The target is a DUF1707 domain-containing protein from Synechococcaceae cyanobacterium SM2_3_1.

Target sequence: MDIASVRAIVDRALADGKLTAAEHDEIEAAILADGVVTVEEMELLESIAEQVRQGQIELIGPDGRPV

Starting nanobody, numbered sequentially rather than by an antibody scheme: QVQLVESGGGLVQAGDSLRLSCAASGRTDIIYSVAWFRQAPGKEREFVAAILLRSGITYYADSVRGRFTISKDNAKNTVNLRMNSLKSEDTAIYYCAAAVILNLGSLSKPGGYDYWGQGTQVTVSS

A model of the two together, with the target as the first chain:
Amino acid sequence: MDIASVRAIVDRALADGKLTAAEHDEIEAAILADGVVTVEEMELLESIAEQVRQGQIELIGPDGRPV
Amino acid sequence: QVQLVESGGGLVQAGDSLRLSCAASGRTDIIYSVAWFRQAPGKEREFVAAILLRSGITYYADSVRGRFTISKDNAKNTVNLRMNSLKSEDTAIYYCAAAVILNLGSLSKPGGYDYWGQGTQVTVSS
Repeated sequence: MDIASVRAIVDRALADGKLTAAEHDEIEAAILADGVVTVEEMELLESIAEQVRQGQIELIGPDGRPV
Repeated sequence: QVQLVESGGGLVQAGDSLRLSCAASGRTDIIYSVAWFRQAPGKEREFVAAILLRSGITYYADSVRGRFTISKDNAKNTVNLRMNSLKSEDTAIYYCAAAVILNLGSLSKPGGYDYWGQGTQVTVSS
């Protein structure tokens, strides 16, 4: 999975305000696939983390409940 | 929502081993990663090790690689740091930290973590 695929997940999470455990795992897998975290990937990760901390995206736990 | 409590610190001799535990309570199912940091007097917090709880992948600072092992115990909701071949420069307060969001770009940075324990003292005498 490349940066475009990660961005698509982020965009959808912003649209519905939720990031699921499965999507979280997909993002992790995409970033780790080549073993190198690019500047663009780091910026995207920091952006989504900040939006979760500010409450713009609700993190959904593995059991399907909100964090 | 998450509380972390470190235990297992103490005074030991150089060359000894010690096992630290980080007990998590509250909404522990939401934790993405757990890390150990340490802080010696007059220094900033230094990354020691991290584990990604779902995948089990581990990361280590160069200064501890090969001597320390981070692991998880899902049954006890603990993350452990086994410290072998301790040296005087390992003397510090050891902090457990947890992130609830993907923090791969900031695993080694204190700002990448959302919850912190109170710390446990490790003192290594020669």

Every structure and binding outcome described here is a computational prediction, not a measurement.

## Variant 1: S55R

The edit replaces a CDR2 serine with arginine. The starting nanobody cannot be placed reliably on the target, so S55 has no contacts to report. The modelled interface improves, and this variant becomes the current lead. R55 lies against target E28 and forms a salt bridge with it. A long, basic side chain probably suits this acidic helix, reaching surface that serine cannot.

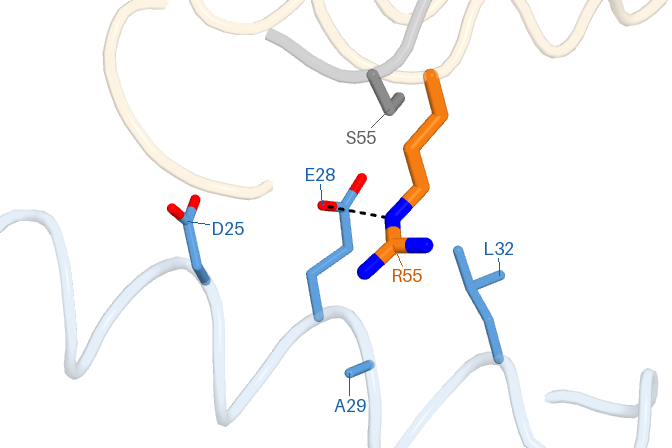
S55R near target D25, E28, A29 and L32, with the old side chain gray, the new one orange and target residues blue. Dashes in these pictures mark polar contacts in a single prediction; the discussion ignores those that don't recur across predictions.

## Variant 2: I101F

In CDR3, I101 rests against target A49 and L59. With phenylalanine here, the nanobody is about as likely to bind, by the model, and the lead keeps isoleucine. The ring retains those contacts and adds target L19, H24 and I48. This largely hydrophobic site appears to have room for an aromatic group without rewarding the extra bulk.

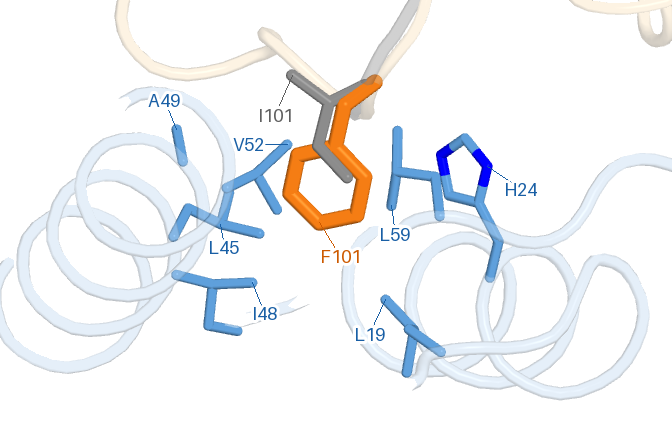
I101F among target L19, H24, I48, A49 and L59.

## Variant 3: I101N

The same isoleucine, beside target A49 and L59, now becomes asparagine. The modelled interface deteriorates sharply, and the edit is dropped. No dependable binding position remains. Asparagine is close to isoleucine in size, so the likely cause is a polar amide where the target offers mostly hydrocarbon.

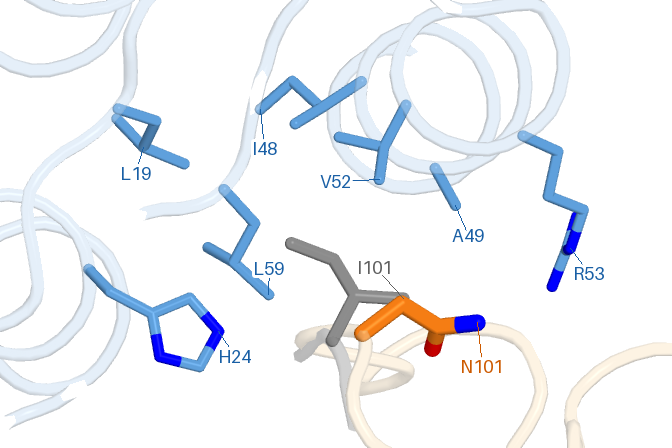
I101N laid onto the earlier design's pose, near target I48, A49, V52 and L59.

## Variant 4: L52N

CDR2 residue L52 only grazes target E28 and L32. Asparagine makes little difference to the modelled interface, so the current lead stands. N52 hydrogen-bonds to target E28, and binder I101 gains contact with target H24. However, binder L102 loses its packing with target H24, and binder L104 with target L32. The gains and losses may cancel.

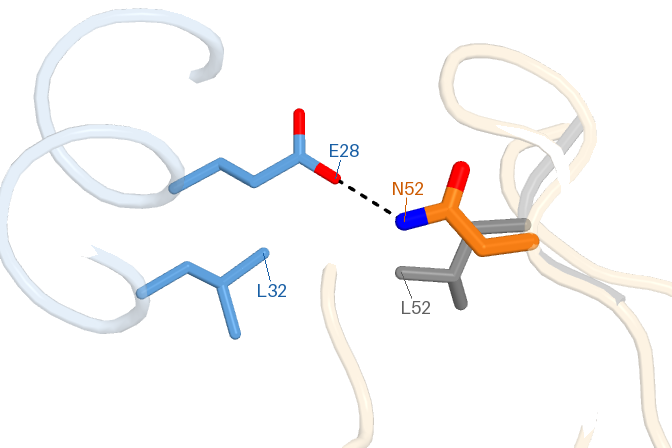
L52N beside target E28 and L32.

## Variant 5: R27K

R27, in CDR1, engages the target's C-terminal loop. It forms a salt bridge with D63, hydrogen-bonds to the backbone of R65 and P66, and lies along R65 despite their like charges. The lysine variant is less likely to bind, by the model, and is set aside. K27 holds no lasting contact, although binder L104 picks up target I31. Positive charge alone seems insufficient: arginine's flat guanidinium can donate hydrogen bonds over a wider span than lysine's amine.

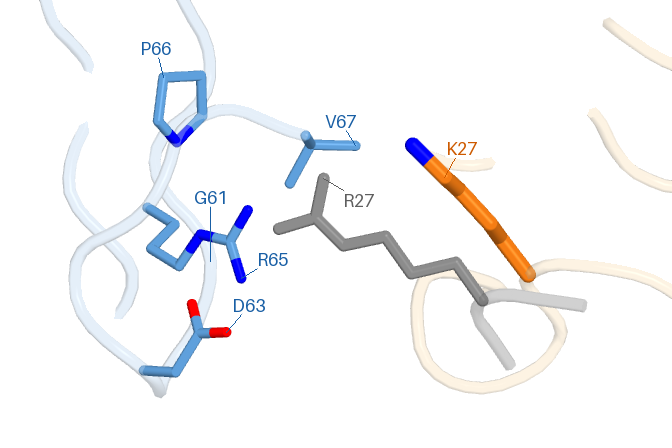
R27K at the target loop bearing D63, R65 and P66.

## Variant 6: G111I

G111, in CDR3, makes only glancing contact with target R53. The modelled interface is essentially unchanged by isoleucine, and glycine stays. I111 likewise just brushes target R53, which suggests that this position is too peripheral for a larger side chain to help.

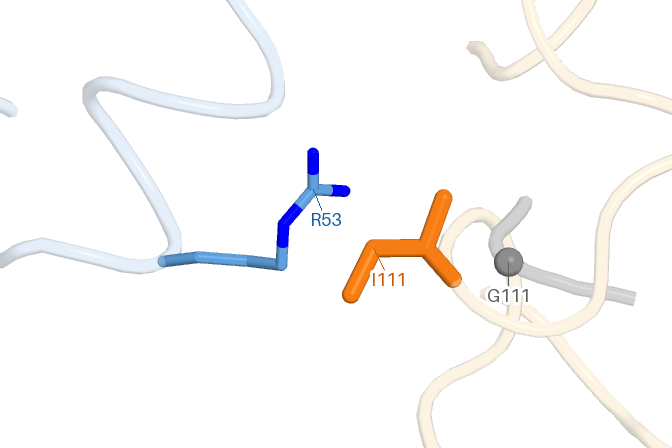
G111I next to target R53.

## Variant 7: G105P

Another CDR3 glycine, G105, sits in faint contact with target M42, L45 and E46. With proline, the nanobody is more likely to bind, by the model, and this becomes the current lead. P105 settles against those same residues. Its ring probably supplies missing nonpolar surface and may also stiffen the loop.

Contacts shift elsewhere too. Binder Y32 trades its hydrogen bond to target E28 for bonds to H24 and D25. Binder D29 meets target P62 and moves clear of the like-charged D63. Binder R55 loses its salt bridge to target E28, so that pairing is evidently dispensable.

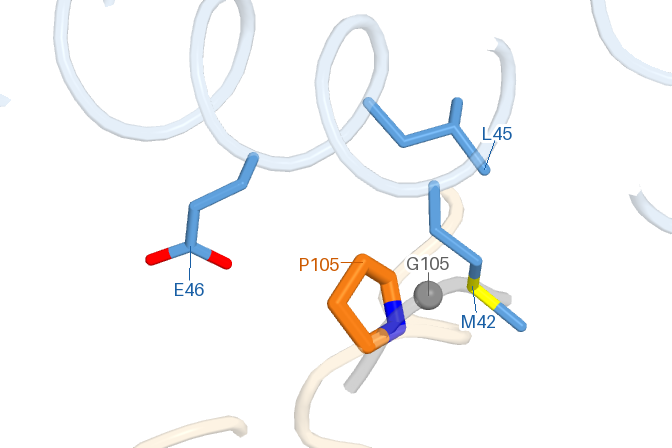
G105P against target M42, L45 and E46.

## Variant 8: L102Y

L102, in CDR3, touches target E28 and L45, while its backbone hydrogen-bonds to target H24. Tyrosine makes the nanobody far less likely to bind, by the model, and leucine is retained. The variant has no trustworthy placement on the target. A long, rigid ring may not fit between these helical residues, and displacing the loop could also break the backbone bond.

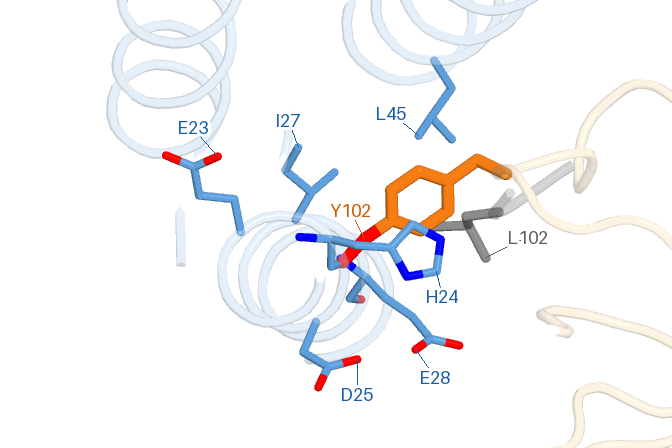
L102Y near target H24, E28 and L45.

## Variant 9: R27E

This edit reverses the charge of the CDR1 arginine that pairs with target D63 and bonds to the backbone of R65 and P66. A severe deterioration of the modelled interface follows, and the lead keeps R27. The nanobody no longer docks convincingly. Glutamate cannot donate arginine's hydrogen bonds and would repel target D63, which may explain why it fares worse than lysine.

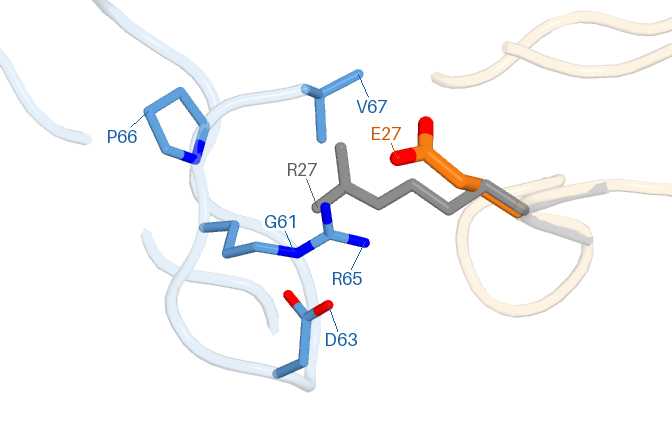
R27E laid onto the earlier design's pose, near target D63, R65 and P66.

## Variant 10: I101N

Asparagine is tried again, now on the lead carrying P105, where I101 contacts target H24, I48 and A49. Once more the variant is much less likely to bind, by the model, and is discarded. Its position on the target is unresolved. The added packing from proline apparently cannot offset a polar residue here.

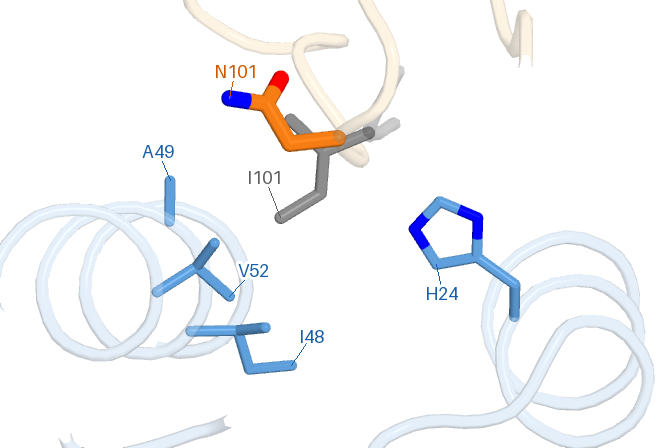
I101N near target H24, I48, A49 and V52.

## Variant 11: D29W

In CDR1, D29 leans on target P62. Tryptophan leaves the modelled interface about where it was and is not carried forward. W29 keeps the contact with that proline and adds a hydrogen bond to target D63. The position may be exposed enough to take a large ring while gaining little from it.

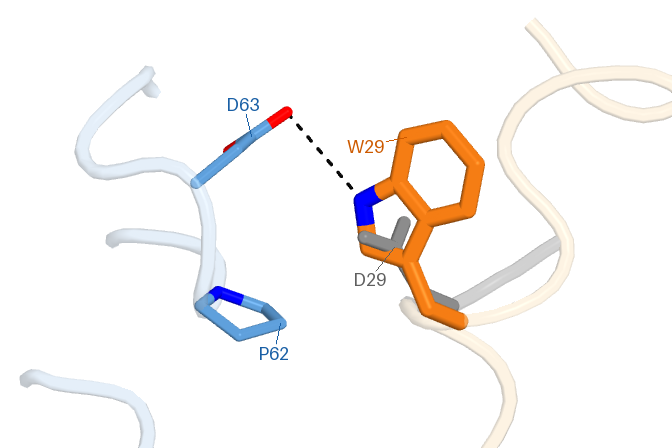
D29W beside target P62 and D63.

## Variant 12: Y32R

Binder Y32, in CDR1, lies against target H24 and hydrogen-bonds to both H24 and D25. Arginine improves the modelled interface, giving a new current lead. R32 preserves the packing and hydrogen bond with target H24, bonds to the backbone of A21, and forms salt bridges with D25 and E28. It probably succeeds by doing much of tyrosine's job while also complementing the helix's negative charge.

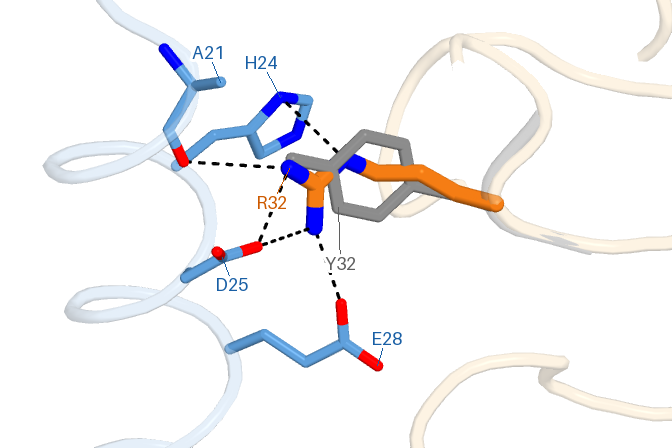
Y32R facing target A21, H24, D25 and E28.

## Variant 13: I101P

Proline replaces the CDR3 isoleucine that sits against target H24, I48 and A49. By the model, this variant is less likely to bind, so I101 stays. P101 only skims target H24 and L59, while binder L52 gains contact with target L32. Proline is nonpolar but probably too short to fill the site as isoleucine or phenylalanine does, and it may distort the backbone.

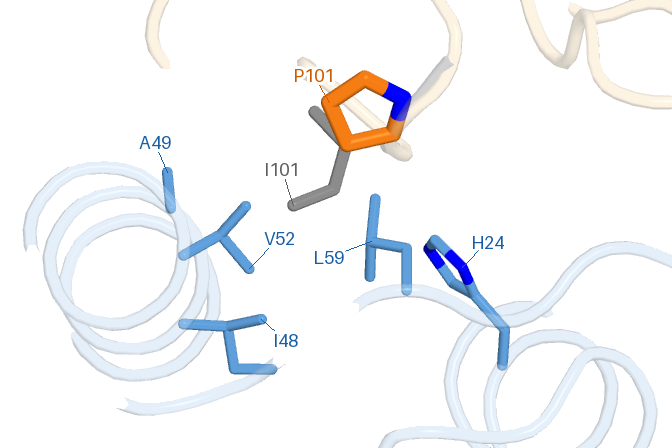
I101P near target H24, I48, A49 and L59.

## Variant 14: R32Q

Binder R32 forms salt bridges with target D25 and E28 and hydrogen bonds with H24 and the A21 backbone. With glutamine the modelled interface deteriorates, and the current lead is unchanged. Q32 retains only the packing against target H24. Binder R55 moves from target L32 toward E28 and pairs with D25, which binder R54 also leans against, but this does not compensate. Together with the tyrosine result, this suggests that arginine's charge and reach matter beyond mere polarity.

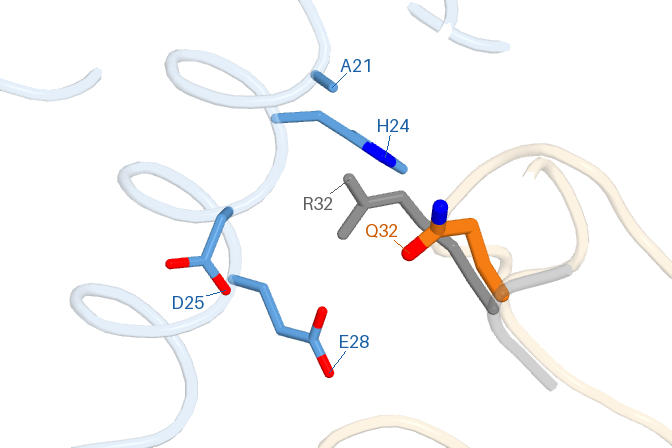
R32Q facing target A21, H24, D25 and E28.

## Variant 15: D29N

This edit removes the charge from binder D29, which touches target P62. The variant is neither more nor less likely to bind, by the model, and aspartate remains. N29 makes the same contact. Since aspartate, asparagine and tryptophan fare alike, neither charge nor size seems important here.

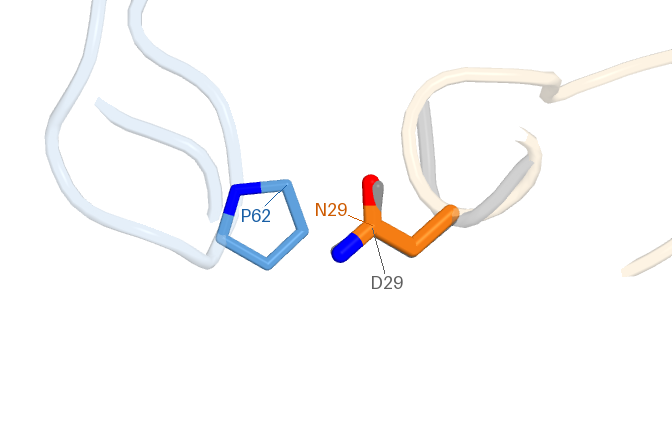
D29N next to target P62.

## Variant 16: R55K

In the current lead, R55 in CDR2 rests on target L32. The modelled interface holds steady with lysine, so arginine stays. K55 keeps that contact, and binder L52 also reaches target L32. Both basic residues have a long aliphatic stem and a charge suited to the acidic surroundings, which may be all this position needs.

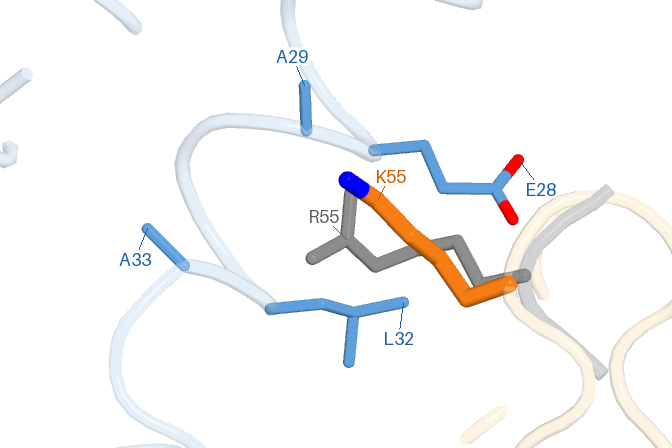
R55K near target E28, A29, L32 and A33.

## Variant 17: I30Y

I30, in CDR1, contacts target V67. Changing it to tyrosine leaves the nanobody less likely to bind, by the model, and the edit is not kept. Y30 spreads across target G61, P62, D63 and V67 and hydrogen-bonds to D63, but binder R27 loses its bond to the backbone of target R65. The ring may disturb the arginine's hold on this loop, costing more than its own contacts provide.

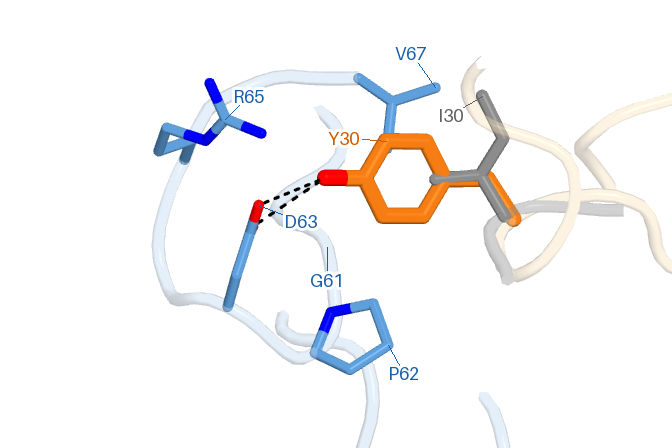
I30Y along target G61, P62, D63 and V67.

## The final design

The best design overall is Y32R/S55R/G105P. It has a confidently predicted interface and is far more likely to bind, by the model, than the starting nanobody.

Final sequence: QVQLVESGGGLVQAGDSLRLSCAASGRTDIIRSVAWFRQAPGKEREFVAAILLRRGITYYADSVRGRFTISKDNAKNTVNLRMNSLKSEDTAIYYCAAAVILNLPSLSKPGGYDYWGQGTQVTVSS

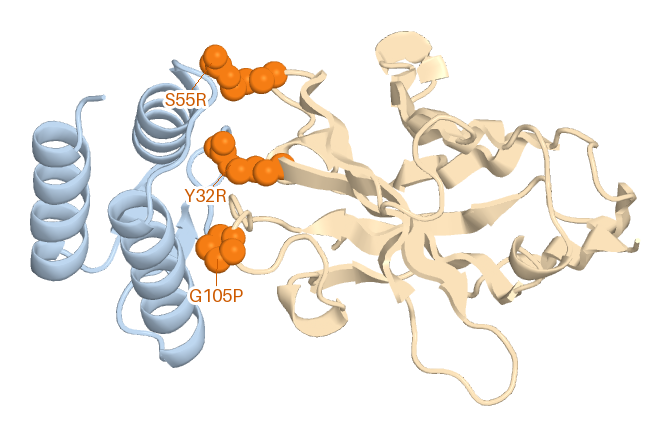
The final complex, with the target pale blue, the binder pale orange and side chains that differ from the start as orange spheres.

## What this target wants

The predictions favor a hydrophobic CDR3 flanked by basic residues. Binder position 101 needs a substantial nonpolar side chain against target H24, I48 and A49: isoleucine or phenylalanine serves, whereas proline and especially asparagine do not. Leucine is preferred to tyrosine at 102, and proline to glycine at 105, where it joins binder L104 against target M42 and L45.

Arginine is favored at binder position 32, facing target D25 and E28, and at 27, holding target D63 and the nearby backbone. At 55, either arginine or lysine suits the surface around target L32. Binder R54, I57 and V100 contact target D25, L32 and V67 respectively, but their importance is untested.

Binder positions 29, 52 and 111 tolerate the substitutions tried, with no predicted gain. The predictions argue against glutamine at 32, lysine or especially glutamate at 27, and tyrosine at 30, where a broader footprint comes with the loss of an R27 backbone contact.